# A minibinder for a bacterial secondary thiamine-phosphate synthase enzyme

The target is a bacterial secondary thiamine-phosphate synthase enzyme: MEPKLGEHVTDFDFFHINDLTENLFDWIEESGVQEGSITVQSLHTTCVVAVNELDEPCLLGDINKFMRESIPRTKPYLHNSSIRTKNLCESDTKCDRNADSHMKSFLFGNHSQSIIVHEGKPVLGEWQRLCFIDLDGPRTRNIAISVVGV

The starting minibinder is: GNSYLIVTLPDGNVLVFKVDKKDDLTVTFVSEAGSTADITIEDQGVDGDNRYKKITVTRPPANDPDGKLVTLILDLVFDSKTRIIRLRLLERRQ

Structure prediction before any mutation:
């Protein structure tokens, strides 16, 4: 079960990051692959996968400020408006007001990330963490994983 | 692993909520450069898996650093079992 963080009714701009770095180690170990690569892929249009420094609040603040200033949630968007008639969420009208999340994901992020596997471990620099970034959450999210090698 | 929720307050400052592998919550306030903001985080109790906190942020207005302080009072509920964070603005004072 993937954890949910930040599920609340609020006027605040927010985003959510899960650190999947330990999961990389576990997935590679389970696969038995010693040399190759692992790919982690988001299965959601508003969730992206990236490698970055993570456990540093000032950096997270800078990222949050940049996204808020570049693509504010409070601007009018056609996708959030009544002119939109396609792909409506019939059982939860909140899922229809996420144009900013789609734009942030499309313009700033990637939906898959590959990491080199060497000696049965992911190759990561000292500060690199695998980040799963949810721009339209919190909700239960799914990912796909592929480990290829010998 | 660790989970991070990054929230922008109405005044533009940021709260970072970190939930570690033991389901412990850390709240960090990140102010813009030159900010004189003051933050108080007060435990309000525990009810089952729910942890309650009051967050008070006090700062001068952005365009008048010598002006009257602006205070935001926030209600935080953390459910340690589900790892859900609920945050609500209770009050804004000037």
């Amino acid at each position: 079960m993937e954890p949910k963080l930040g599920e609340h009714v609020t006027d605040f701009d927010f985003f959510h990051i899960n650190d999947l770095t330990e999961n990389l180690f576990d997935w590679i170990e389970e696969s038995g692959v010693q040399e190759g690569s692992i790919t982690v892929q988001s299965l959601h249009t508003t969730c992206v996968v990236a490698v970055n420094e993570l456990d540093e609040p000032c950096l997270l603040g800078d990222i949050n400020k940049f996204m808020r200033e570049s693509i504010p949630r409070t601007k009018p968007y056609l996708h959030n408006s009544s002119i939109r008639t396609k792909n409506l969420c019939e059982s939860d009208t909140k899922c229809d007001r996420n144009a900013d999340s789609h734009m942030k994901s499309f313009l700033f992020g990637n939906h898959s990330q590959s990491i080199i596997v060497h000696e049965g471990k992911p190759v990561l620099g000292e500060w690199q963490r695998l980040c799963f970034i949810d721009l339209d959450g919190p909700r239960t999210r799914n990912i796909a994983i592929s480990v290829v090698g010998v | 692993g660790n989970s991070y929720l990054i929230v922008t307050l109405p005044d533009g400052n940021v709260l970072v909520f970190k939930v570690d592998k033991k389901d412990d919550l850390t709240v960090t306030f990140v102010s813009e450069a030159g900010s004189t903001a003051d933050i108080t985080i007060e435990d309000q109790g525990v009810d089952g898996d729910n942890r309650y906190k009051k967050i008070t942020v006090t700062r001068p207005p952005a365009n008048d650093p010598d002006g009257k302080l602006v205070t935001l009072i926030l209600d935080l509920v953390f459910d340690s079992k589900t790892r859900i964070i609920r945050l609500r603005l209770l009050e804004r004072r000037q």

All structures and outcomes here are computed rather than measured, so each statement about binding is a prediction from a modelled interface.

Round 1. Ser3Thr and Val7Ala in the binder's first strand, with Val30Leu in its third, are predicted to diminish binding. Thr3 keeps the hydrogen bond to target Asn18 but loses contact with target Leu5. Ala7 still meets target Phe12 and Phe14, though with less nonpolar surface, and Leu30 reaches target Asp55 as well as Pro57. The binder shifts, gaining contacts with target Pro138 and Arg139 but losing the backbone hydrogen bond from its Thr8 to target Asp13. No single change can be blamed, and none is kept.

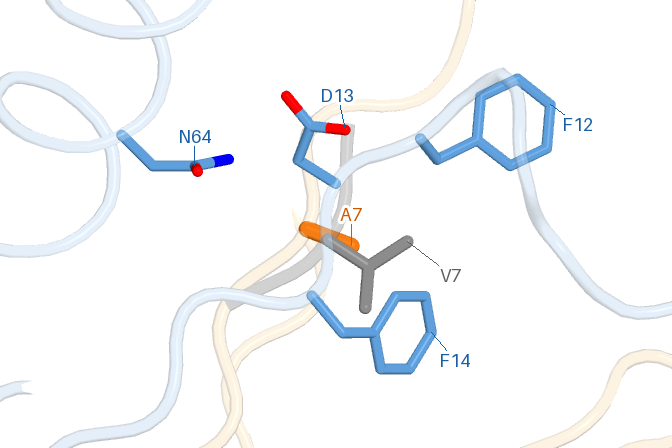
Val7Ala is shown near target Phe12, Asp13, Phe14 and Asn64, with the old side chain gray, the new one orange and target residues blue. In every panel, a dashed line is a polar contact in that particular model; some don't hold up in repeat predictions, and the text doesn't count them.

Round 2. With Ile6Trp in the first strand, computed binding goes down sharply. Ile6 pairs its backbone with target Phe15 and fits against target Phe15, Ile17, Leu60 and Asn64. The variant cannot be placed reliably, perhaps because the indole is too large for this mostly hydrophobic site. Ile6 stays.

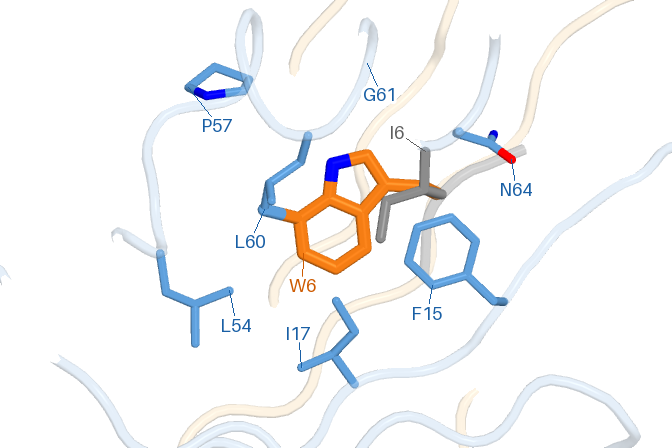
Ile6Trp is shown among target residues including Phe15, Ile17, Leu60 and Asn64.

Round 3. Leu5Lys in the first strand, Gly12Ala in a loop and Leu74Asn in the sixth strand make predicted binding much weaker. Binder Leu5 and Leu74 rest on target Phe14 and Phe12 respectively, while Gly12 has no consistent partner. Setting polar groups against these rings may be costly, but the variant yields no dependable arrangement and the three effects cannot be separated. The starting design remains the running best.

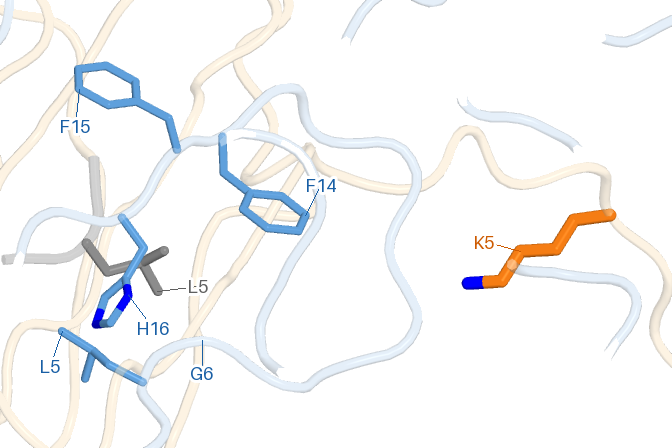
Leu5Lys is overlaid on the earlier design's pose, near target Leu5, Phe14 and His16.

Round 4. The loop change Thr82Gln leaves predicted binding essentially unchanged. Thr82 only grazes target Lys4, and Gln82 finds no lasting partner, as suits a peripheral position. Elsewhere, a hydrogen bond from binder Ser3 to target His16 appears, while seventh-strand contacts with target Glu7 and Phe12 lapse. The change is not retained.

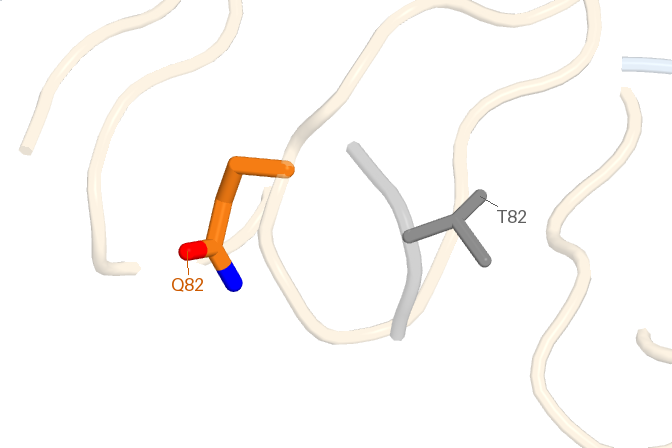
Thr82Gln is shown with the old binder overlaid on the new pose and no target residue near enough to draw.

Round 5. Leu89Phe, in the seventh strand, is predicted to boost binding. Its own contacts do not explain why: leucine brushes target Phe12, and phenylalanine merely brushes target Val9. The benefit may come from an accompanying shift, which brings binder Tyr4 against target Ile17 and binder Ile84 against target Pro138 and Arg139, while binder Leu74 and Leu87 leave target Phe12. This variant becomes the running best.

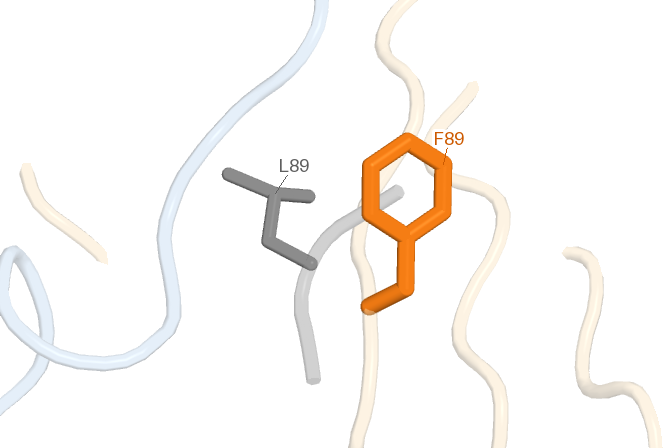
Leu89Phe is shown with the old binder overlaid on the new pose, without any target residue in drawing range.

Round 6. When Asn2Met, Ile6Arg and Phe89Gln are combined, the modelled interface deteriorates severely. In the running best, the loop residue Asn2 pairs its backbone with target Asp19, Ile6 fills its hydrophobic site, and Phe89 lies at the edge of target Val9. No reliable complex emerges for the variant. Burying arginine's charge beside target Phe15 and Leu60 is a plausible cause, although the other changes may contribute. All are dropped.

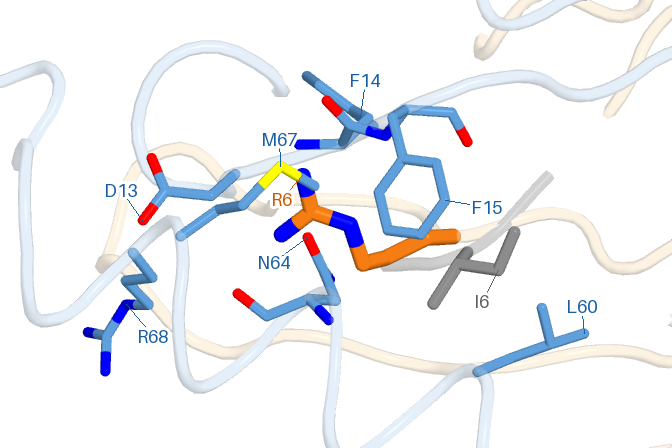
Ile6Arg is overlaid on the earlier design's pose, near target Phe15, Leu60, Asn64 and Arg68.

Round 7. Ser3Thr alone has a roughly neutral predicted effect. Both side chains carry a hydroxyl and hydrogen-bond to target Asn18, and threonine, with its extra methyl, also meets target His16. Binder Leu9 trades contact with target Phe12 for a hydrogen bond from its backbone to target Arg68. These adjustments bring no clear advantage, and Ser3 stays.

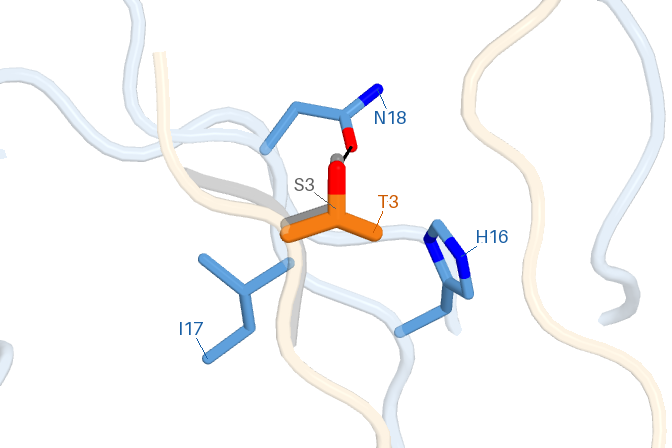
Ser3Thr is shown beside target His16, Ile17 and Asn18.

Round 8. For Tyr4Val in the first strand, with Glu91Phe and Arg92Trp in the seventh, the predicted effect is strongly negative. Tyr4 lies against target Ile17, Leu54, Asp55 and Leu60 and hydrogen-bonds to Asp55. Valine preserves only the backbone pairing with Ile17 and the contact with Leu54. Phe91 and Trp92 reach target Pro3 and Met1, but the salt bridge from Arg92 to target Glu7 is gone. Losing tyrosine's ring and hydroxyl probably matters, though it is not tested alone. The running best stands.

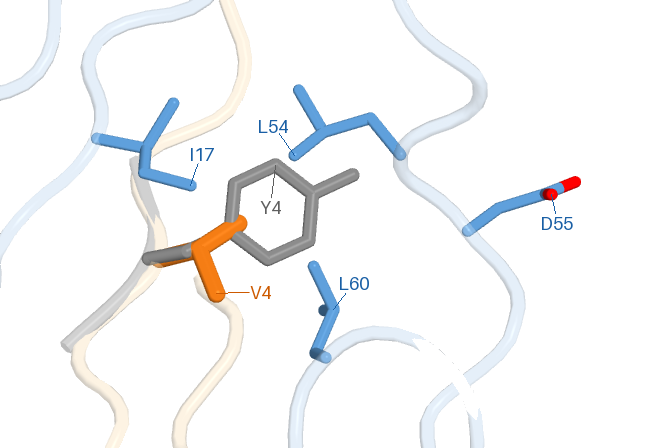
Tyr4Val is shown with target Ile17, Leu54, Asp55 and Leu60.

Round 9. Predicted binding is weaker with Leu90Gln in the seventh strand. Leu90 pairs its backbone with target Glu7 and leans on target Glu7 and Phe12, whereas glutamine holds no steady contact. In this pose, leucine's compact nonpolar side chain may help keep the backbones together. Leu90 is retained.

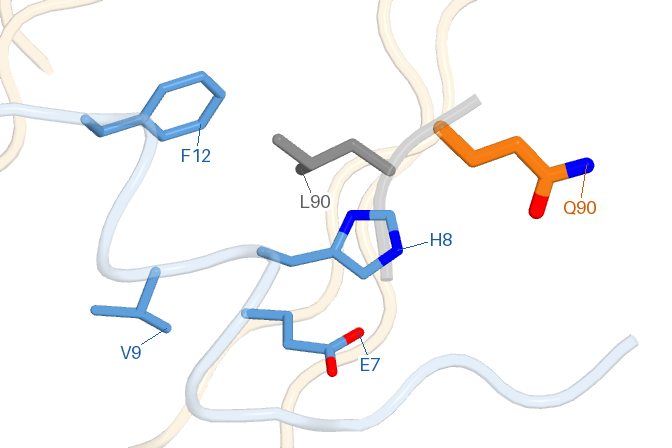
Leu90Gln is shown near target Glu7, His8, Val9 and Phe12.

Round 10. Ser3Lys, Tyr4Val and Arg92Tyr together are predicted to diminish binding greatly. Lys3 still hydrogen-bonds to target Asn18, but Val4 again gives up target Asp55 and Leu60, and Tyr92 replaces the salt bridge to target Glu7 with glancing contacts. As in round 8, both Tyr4 and Arg92 are removed, so their contributions remain entangled. None of the changes is kept.

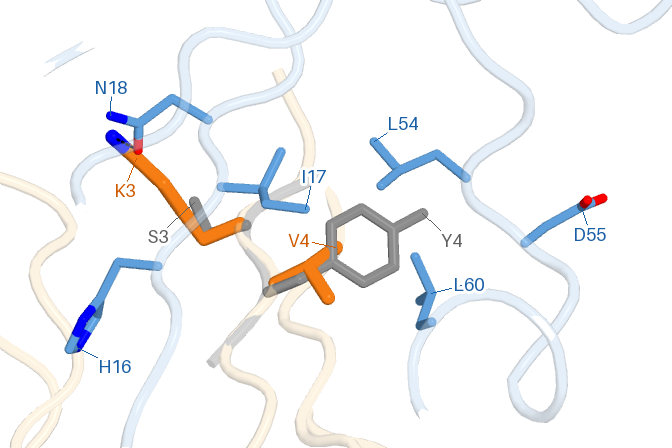
Tyr4Val and Ser3Lys are shown with target His16, Ile17, Asn18, Leu54, Asp55 and Leu60.

Round 11. With the loop changes Leu9Pro and Glu32Asp and the seventh-strand change Arg88Lys, computed binding goes up. Pro9 gives up leucine's contact with target Phe12, and Asp32 preserves the salt bridge to target Lys65. Where Arg88 only skims target Val9, Lys88 settles against target Gly6 and His8. New backbone hydrogen bonds join binder Leu87 to target Val9, and binder Phe89 to target Gly6 and Glu7. This closer pairing with the target's N-terminal loop may explain the gain, but no one change can take credit. All three pass into the running best.

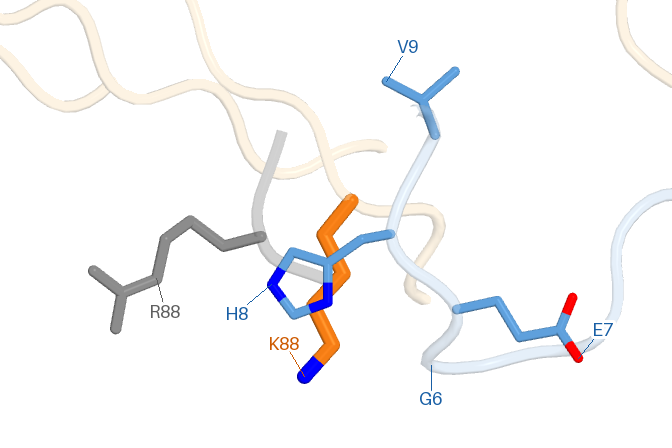
Arg88Lys is shown alongside target Gly6, Glu7, His8 and Val9.

Round 12. Lys18Leu, in the second strand, makes predicted binding far weaker. Lys18 lies against target Asp55 and forms a salt bridge with it. Leucine offers that carboxylate neither charge nor a hydrogen bond, which may be why the variant has no well-defined placement. Lys18 stays.

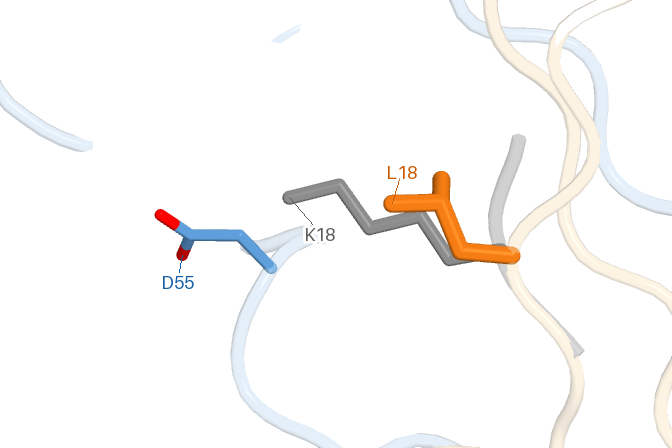
Lys18Leu is shown beside target Asp55.

Round 13. Ser3Thr returns on the current running best, and computed binding goes down steeply. Ser3 still hydrogen-bonds to target Asn18, but the threonine variant cannot be positioned with confidence. The contacts do not explain the contrast with round 7; tolerance for threonine may depend on the changes adopted since. Serine is retained.

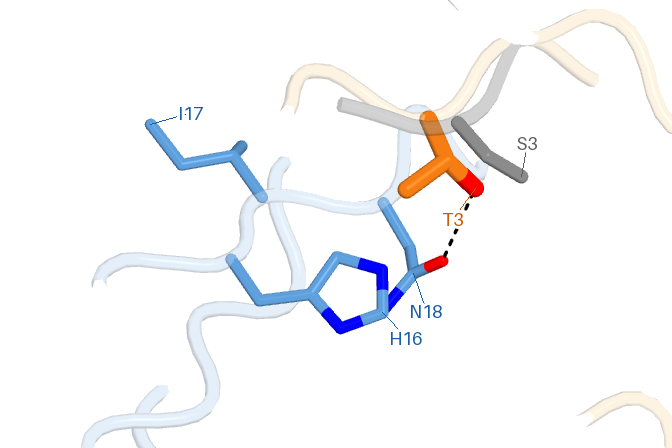
Ser3Thr is shown with target His16, Ile17 and Asn18.

Round 14. The predicted effect of Leu90Trp is strongly negative. Leu90 now makes only slight contact with target Leu5 and Gly6, so lost packing hardly accounts for the variant's lack of a reliable pose. The bulky indole might instead disturb the neighbouring backbone pairing. The change is discarded.

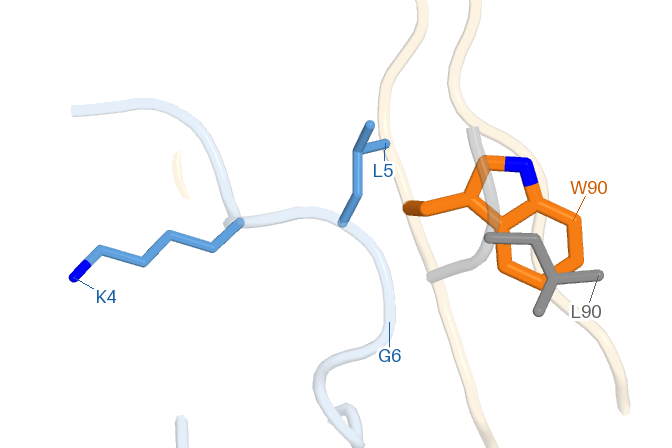
Leu90Trp is overlaid on the earlier design's pose, near target Lys4, Leu5 and Gly6.

Round 15. With Ile6Leu, the modelled interface deteriorates greatly. Ile6 sits against target Phe15, Leu60 and Asn64, while its isomer gives no trustworthy complex. Since size and hydrophobicity are nearly the same, shape seems to matter: isoleucine's branch next to the backbone favors a strand and may fit this site more closely. Ile6 stays.

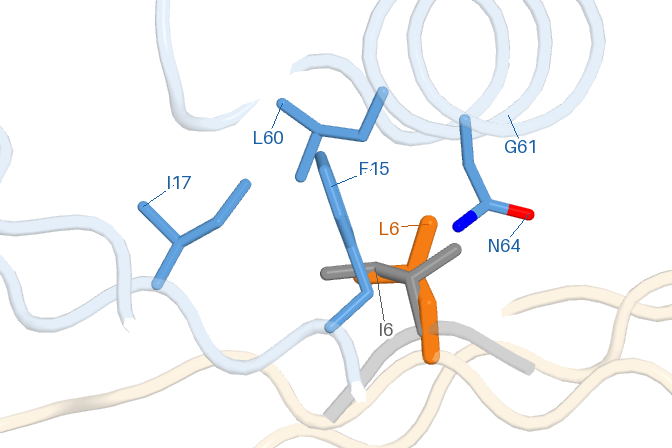
Ile6Leu is shown among target Phe15, Ile17, Leu60, Gly61 and Asn64.

Round 16. Pro9Gln, in the loop after the first strand, is predicted to diminish binding substantially. Pro9 has no persistent partner, and glutamine only grazes target Asp11, Phe12 and Arg68. The losses lie elsewhere: binder Leu87 gives up its backbone bond and packing with target Val9, and binder Lys88 leaves target Gly6. Proline's rigidity may therefore support the interface indirectly, and it is kept.

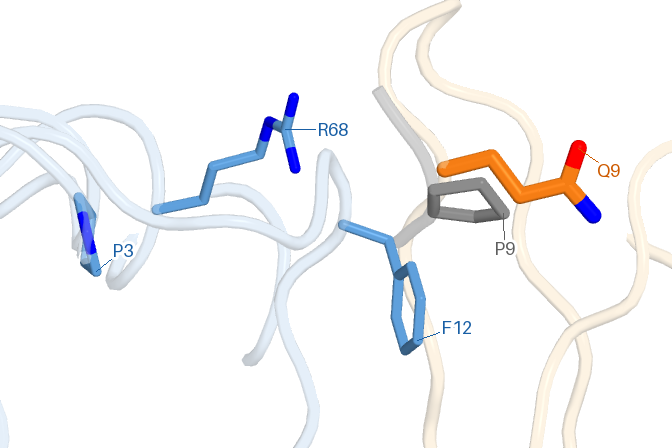
Pro9Gln is shown near target Pro3, Phe12 and Arg68.

The best design overall comes from round 11 and carries Leu9Pro, Glu32Asp, Arg88Lys and Leu89Phe. Its modelled interface is confident, and its predicted binding is far stronger than that of the starting design.

Its sequence is: GNSYLIVTPPDGNVLVFKVDKKDDLTVTFVSDAGSTADITIEDQGVDGDNRYKKITVTRPPANDPDGKLVTLILDLVFDSKTRIIRLKFLERRQ

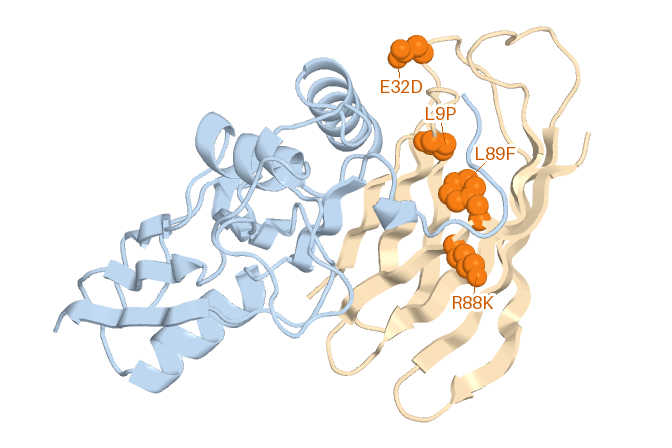
The final complex is shown with the target pale blue, the binder pale orange and the side chains that differ from the start as orange spheres.

For this target, the predictions favor a binder whose first strand and flanking loops pair through the backbone with target Asp13, Phe15, Ile17 and Asp19. Binder position 6 prefers isoleucine against target Phe15 and Leu60, and position 18 prefers a positive side chain facing target Asp55; single changes support both preferences. Tyrosine at position 4 supplies a ring for packing and a hydrogen bond to the same aspartate, and leucine at position 5 covers target Phe14, although both are tested only in combinations. Around this core, binder Val14, Val16 and Val30 meet the target helix, while binder Lys21 and Asp32 complement target Glu22 and Lys65.

The predictions also favor a seventh strand that pairs with target Gly6, Glu7 and Val9, as seen when the binder carries Pro9, Asp32, Lys88 and Phe89 together. They argue against enlarging or reshaping Ile6, removing the charge of Lys18, and replacing Leu90 with glutamine or tryptophan, and, less directly, against shrinking Tyr4. Serine is the safer choice at position 3, and proline appears worth keeping at position 9 even without a steady contact of its own.